Q: The target is a secretion system C-terminal sorting domain-containing protein from an unclassified Mangrovimonas, possibly just one domain of it: MENNQIDLAKITYSKFSKELKVKASQGTNLKNVSVYNVLGQRILNKTRLNSNETSLIFSRVENQSYVVVIESSEGVFSKIIALNNL
The starting binder is a nanobody, numbered sequentially along its chain rather than by an antibody scheme: QVQLVESGGGLVQPGRSLRLSCAASGYTISRTVMAWYRQAPGKQRELVASISSDGSTVYADSVKGRFTISRDNGKNTVYLQMNSLKPEDTAVYYCNVFGRDYWGQGTQVTVSS

Predicted structure:
């Protein structure tokens, strides 16, 4: 069975700039990026995007997992990411 | 039309197991985080487990070691294996595309002597 998936966006975090960076391939427009904690609460949201990349300021990162949900011209993509700031 | 249909609930004795299924149609789940929530009467809905597109999982503390979330992208389906069930696990269980307003109707799990 197929388990190949096209990776629509790369998600990275810089503790120096406190930025969560989302970059999709050229030709893919991001529309909305949201970050949720493990309780399902939305803690960051950036809307009305029209670029293949964006960044969100995320300065209060704890040692835990978060869910990033991305709406794009190529559909919805989401991932669990593990971040730490200590 | 997006539909999520939960099944596999029932009445069981404490210590027993159940396996819930969530079949999705009108929406391909392979690239998304899928989640199970539960809601007991008079209580707020709470996240039980989530599974990432890459297979990574997160569990609520109350179910760690007893519940296992899994997915079969070929069947467009998510599962929740619930072992060592306790009366406090009694609730309606819902699956959800995490962060989206796509919910199923729920399946009742009742754990009682």
């Amino acid at each position: 069975m197929e388990n190949n998936q096209i990776d629509l966006a790369k998600i990275t975090y810089s503790k120096f700039s406190k930025e969560l960076k989302v970059k999709a391939s050229q030709g893919t427009n991001l529309k909305n990026v949201s970050v949720y904690n493990v309780l399902g609460q939305r803690i960051l949201n950036k809307t009305r995007l029209n670029s293949n990349e964006t960044s969100l300021i995320f300065s209060r990162v704890e040692n835990q997992s978060y869910v990033v949900v991305i709406e794009s011209s190529e559909g919805v993509f989401s991932k669990i990411i593990a971040l730490n700031n200590l | 039309q997006v539909q999520l249909v939960e099944s596999g609930g029932g009445l069981v004795q404490p210590g027993r197991s159940l396996r819930l299924s969530c079949a999705a149609s009108g929406y391909t789940i392979s690239r998304t985080v899928m989640a199970w929530y539960r809601q007991a009467p008079g209580k707020q809905r709470e996240l039980v487990a989530s599974i990432s597109s890459d297979g990574s999982t997160v569990y609520a503390d109350s179910v760690k070691g007893r519940f296992t979330i899994s997915r079969d992208n070929g069947k467009n389906t998510v599962y929740l294996q619930m072992n060592s069930l306790k009366p406090e696990d009694t609730a309606v269980y819902y699956c959800n595309v995490f962060g989206r307003d796509y919910w199923g109707q729920g399946t009742q799990v009742t754990v009682s002597s």
Where do they meet?

A: The target site spans strand residues Y36, S65, V67, V69 and V76 to I80, plus loop residues I6 to L8, N37 to G40 and E74. All structures here, and all verdicts on binding, are computed rather than measured.

The binder's CDR1 lies along target V76 to I80, with R31 and V33 hydrogen bonding to S78. CDR2 meets target I80 and V38. In CDR3, F98 rests on target Y36, G40 and V67, and R100 forms a salt bridge with target E71.

Q: Each variant is built on the incumbent, the best design so far. What do S53Y and S56A do in CDR2?

A: The pair is predicted to bind worse. Both serines only graze the target, whereas the tyrosine packs against target K79 and the alanine against I80. That added packing doesn't explain the drop.

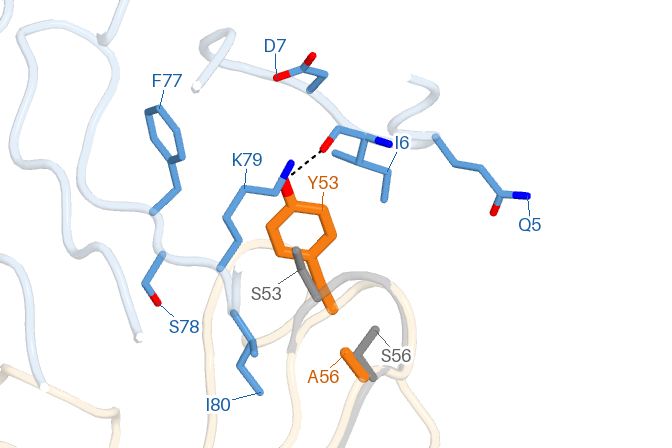
S53Y and S56A near target K79 and I80, with old side chains gray, new ones orange and target residues blue. These views use one predicted model apiece and draw its polar contacts as dashes; some don't hold up in repeat predictions, and the text doesn't count them.

Q: And S50Y, also in CDR2?

A: Predicted binding is reduced. The serine just brushes target I80, while the tyrosine covers V38, V67 and I80 and hydrogen bonds to V38's backbone. Binder R100 loses its salt bridge, so fitting the ring may shift the pose.

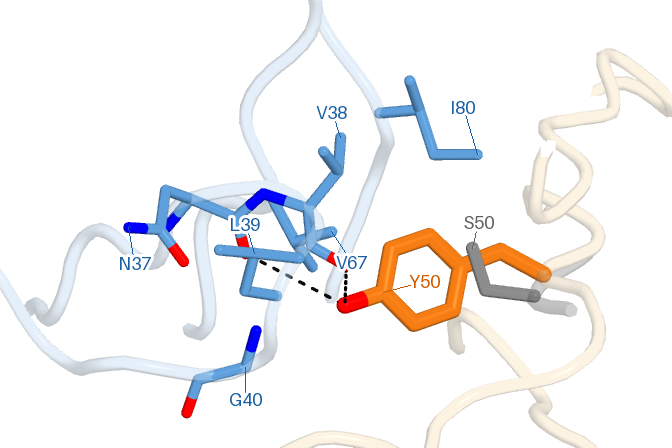
S50Y with target V38, V67 and I80.

Q: What about R31S in CDR1?

A: It underperforms in silico. Serine keeps the backbone pairing with target S78, touches F77 and bonds to V76's backbone. Arginine's packing on target L8 and bond to E74's backbone go, as does R100's salt bridge, which suggests the longer reach is useful.

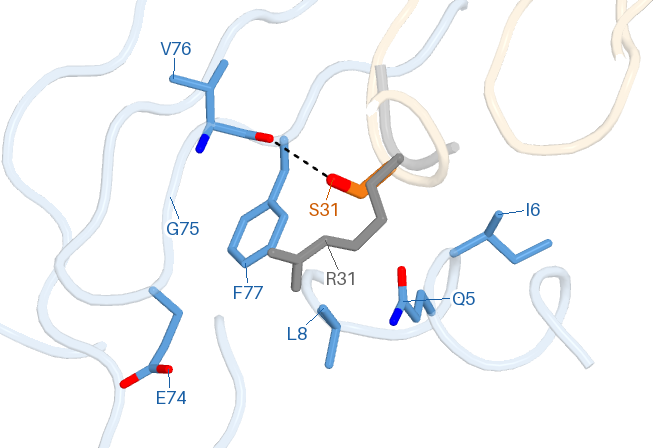
R31S with target L8, E74, V76 and F77.

Q: How does S53Y fare alone?

A: It is less likely to bind, by the model. Tyrosine turns glancing contacts into packing on target Q5 and K79 and a hydrogen bond to D7, while R100's salt bridge disappears. The ring is evidently unfavorable even without S56A.

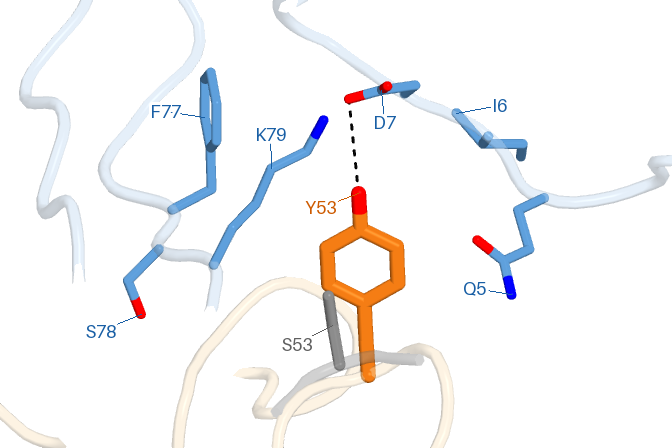
S53Y with target Q5, D7 and K79.

Q: What does F98Y do in CDR3?

A: It is predicted to bind far worse. The ring still sits on target Y36, G40 and V67, and its hydroxyl bonds to the backbone of N37 and G40, but R100's salt bridge is lost. Burying a hydroxyl may cost more than those bonds repay.

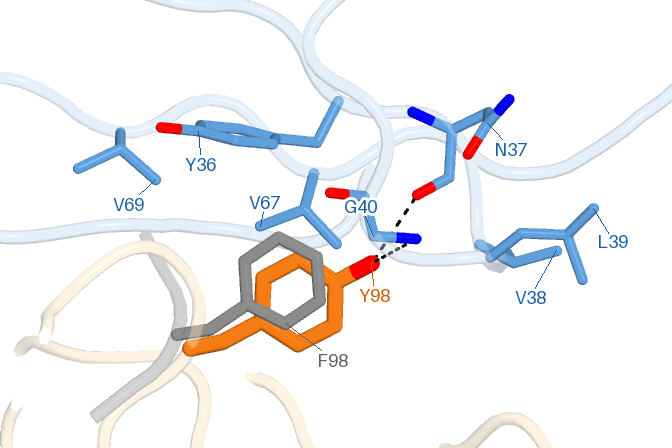
F98Y with target Y36, N37, G40 and V67.

Q: And F98L?

A: Leucine is predicted to diminish binding. It keeps target Y36 and V67 but no longer reaches G40, and binder L47 replaces V58 against target V38. A flat ring probably fills this patch better.

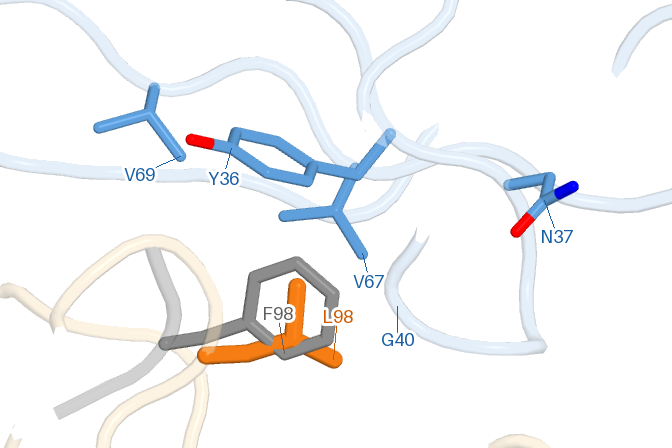
F98L with target Y36, G40 and V67.

Q: What about F98I?

A: Predicted binding is reduced here too. Isoleucine likewise holds target Y36 and V67 and misses G40, so hydrophobicity alone seems insufficient.

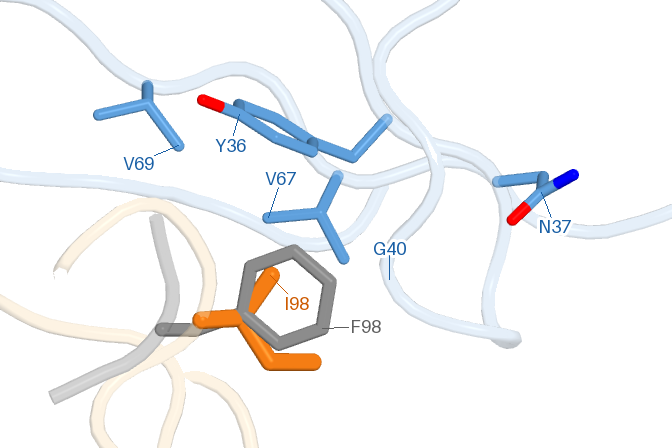
F98I with target Y36, G40 and V67.

Q: What happens with T32E in CDR1 plus S50V?

A: The variant underperforms badly in silico. Threonine's packing on target V76 fades to a graze, although the new valine packs on I80. Binder S52's hydrogen bond, V58's hold on target V38 and R100's salt bridge all vanish. A charge may suit nonpolar V76 poorly, but neither mutation is isolated.

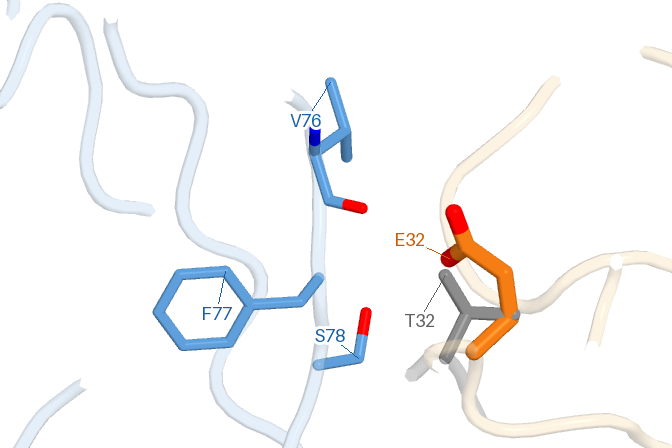
T32E with target V76, F77 and S78.

Q: And S50T?

A: It is predicted to bind worse. Threonine only skims target I80, as serine does, so the contacts offer no explanation.

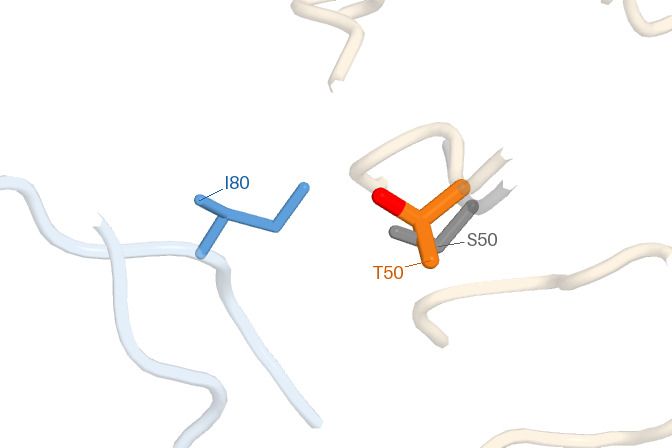
S50T with target I80.

Q: How about S30T with R31Y, both in CDR1?

A: Together they are predicted to diminish binding. Position 30 loses its faint touch on target Q5. Tyrosine packs on target I6 and L8 and keeps the S78 pairing, but the E74 bond and R100's salt bridge go. Both replacements of R31 lose that E74 bond, which hints that it matters.

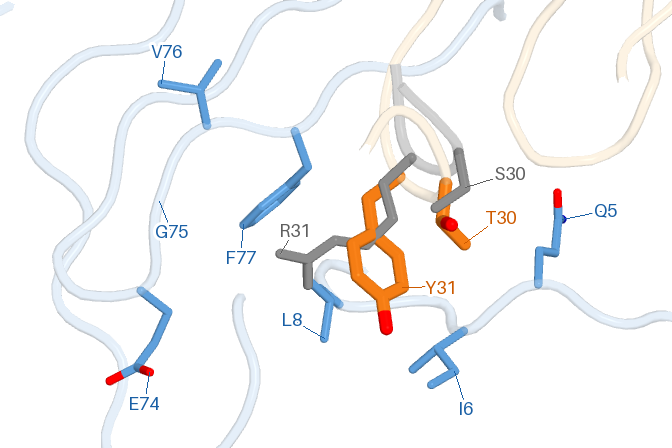
R31Y and S30T with target Q5, I6, L8 and E74.

Q: What about S30T, F98Y and R100K together?

A: This variant is far less likely to bind, by the model. Threonine makes no steady contact, and tyrosine again bonds to the target backbone at N37 and G40. Lysine loses arginine's salt bridge and hardly meets target V76. F98Y alone causes a large predicted drop, so the others need not be responsible.

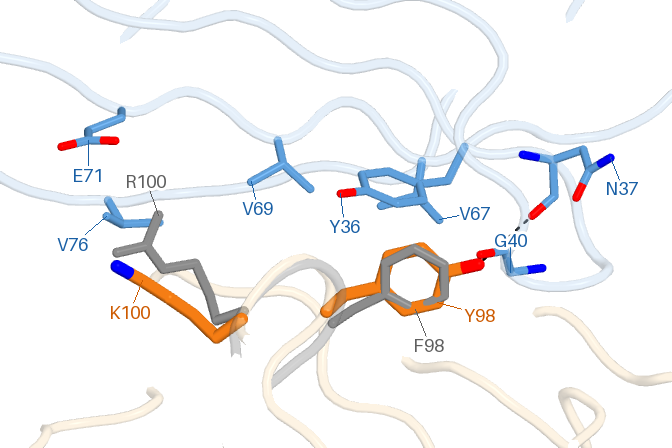
F98Y and R100K with target Y36, N37, G40, E71 and V76.

Q: What does V33L do in CDR1?

A: Predicted binding is greatly reduced. Valine nestles among target V67, S78, K79 and I80, while leucine yields no reliable docking. The space probably cannot take a longer side chain.

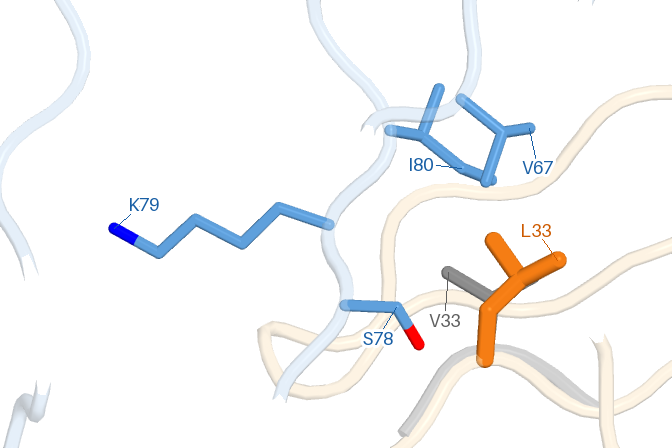
V33L laid onto the earlier design's pose, with target V67, S78, K79 and I80.

Q: And T32V?

A: It is predicted to boost binding and becomes the incumbent. Swapping threonine's hydroxyl for a methyl preserves the shape, keeps the packing on target V76 and adds F77. That plausibly suits these nonpolar neighbors.

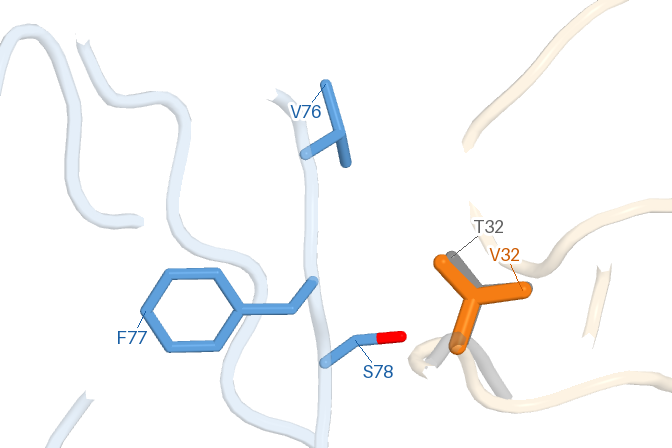
T32V with target V76, F77 and S78.

Q: With T32V in place, what does F98E do?

A: It underperforms in silico. Glutamate keeps target V67 but loses the ring's packing on Y36. New hydrogen bonds from binder S53 and G99 apparently cannot offset a charge on a hydrophobic patch.

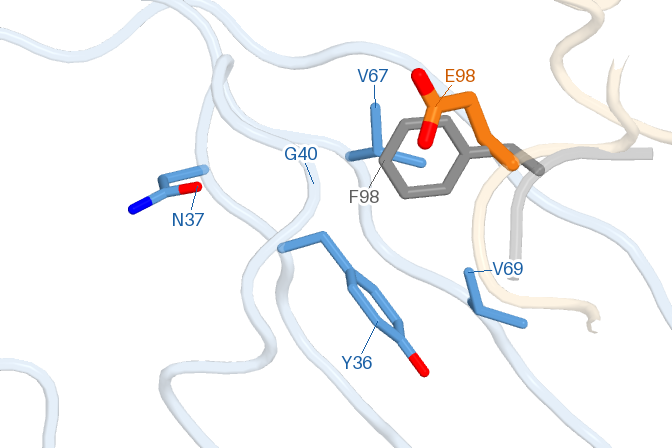
F98E with target Y36 and V67.

Q: How about V33F with T57F in CDR2?

A: The pair is predicted to bind far worse. No trustworthy pose emerges to replace valine's snug fit or threonine's light touch on target I80. Crowding at 33 would agree with V33L, though T57F may contribute.

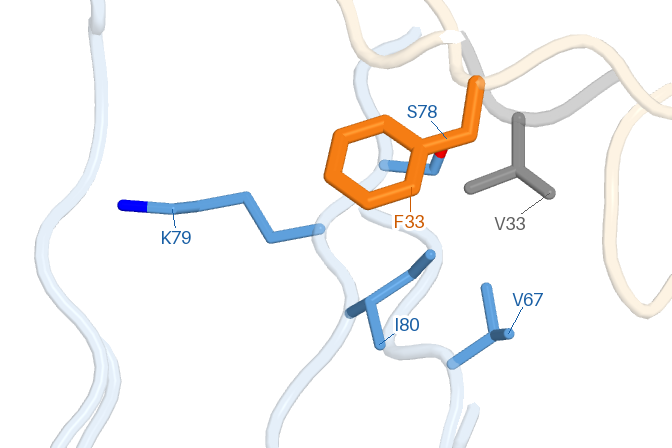
V33F with target V67, S78, K79 and I80.

Q: And S53N with V58I, both in CDR2?

A: Predicted binding is improved, and both mutations join the incumbent. Asparagine grazes target I6 and D7 instead of S78 and K79. Isoleucine keeps target V38 and I80 and adds S65, while binder L47 and S56 gain packing on target L39 and I80. Broader packing may help, but the credit cannot be divided.

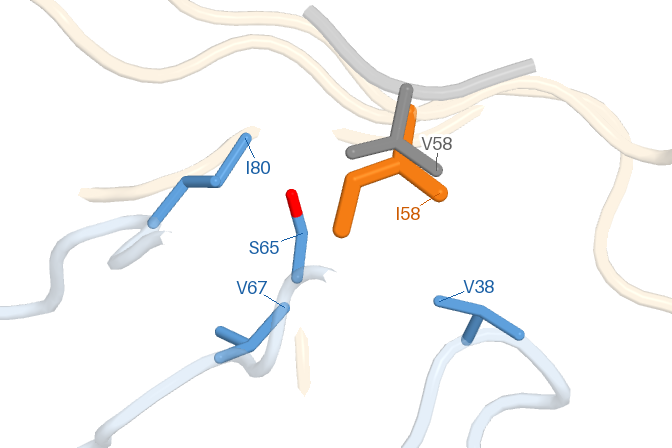
V58I with target V38, S65 and I80.

Q: What about V32Y with S50M?

A: This variant underperforms by a wide margin in silico. Tyrosine keeps target V76, adds F77 and bonds to V76's backbone, while methionine reaches V38 and V67. Yet binder R31 leaves target L8, S56 leaves I80, and R100's salt bridge breaks. The combined bulk may push the loops out of place.

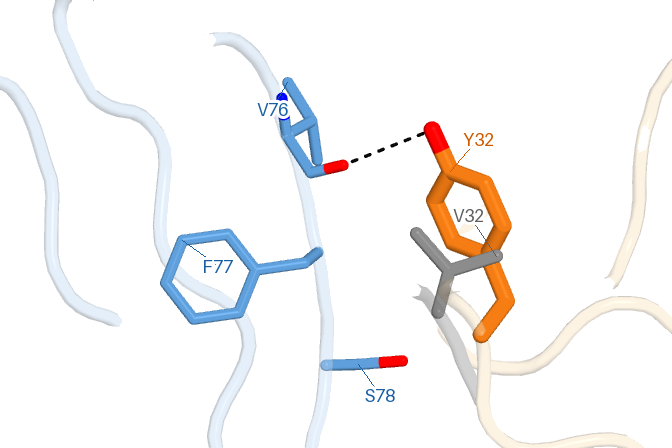
V32Y with target V76, F77 and S78.

Q: What do S50R, S52D and I58D do in CDR2?

A: The trio outperforms the incumbent in silico and replaces it. Arginine reaches past serine's faint contact to pack on target V67 and bond to N37's backbone. D52 keeps the packing on target I80, bonds to its backbone and forms a salt bridge with K79, which binder N53 and D54 now engage too. D58 gives up target V38 and I80 but hydrogen bonds to S65.

This polar network seems to outweigh the loss of R100's salt bridge and of V33's and S56's packing on target I80, though no mutation is isolated.

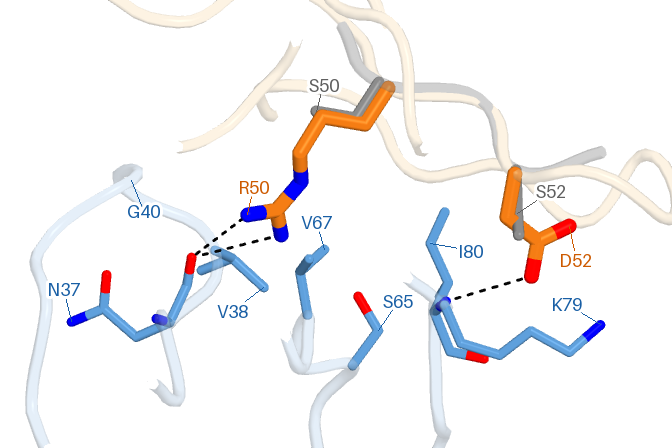
S52D and S50R with target N37, V67, K79 and I80.

Q: Which design is best overall?

A: That one, carrying T32V, S50R, S52D, S53N and V58D. It is predicted to bind far better than the start, with a confidently modelled interface: QVQLVESGGGLVQPGRSLRLSCAASGYTISRVVMAWYRQAPGKQRELVARIDNDGSTDYADSVKGRFTISRDNGKNTVYLQMNSLKPEDTAVYYCNVFGRDYWGQGTQVTVSS

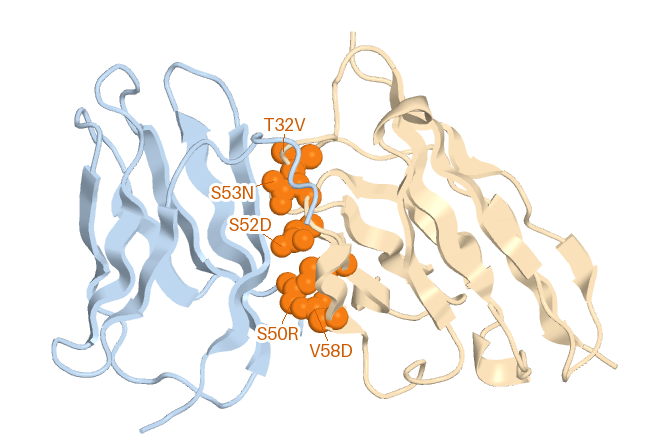
The final complex, with the target pale blue, the binder pale orange and side chains that differ from the start as orange spheres.

Q: So what does this target want from a binder?

A: The predictions favor a CDR1 fitted closely to the target strand around S78: arginine at 31 reaching L8 and E74's backbone, a small nonpolar valine at 32 on V76, and valine at 33 against V67. They favor phenylalanine at 98 over target Y36, G40 and V67.

In CDR2, they favor a polar set taken together: D52, N53 and D54 around target K79, R50 reaching N37's backbone, and D58 at S65. The salt bridge from binder R100 to target E71 appears dispensable, since the best design lacks it.

They disfavor larger side chains at 33, tyrosine at 50 or 53, threonine at 50, and every replacement tried at 31 and 98. Extra contacts alone are a poor guide, as several variants gain them and are still predicted to bind worse.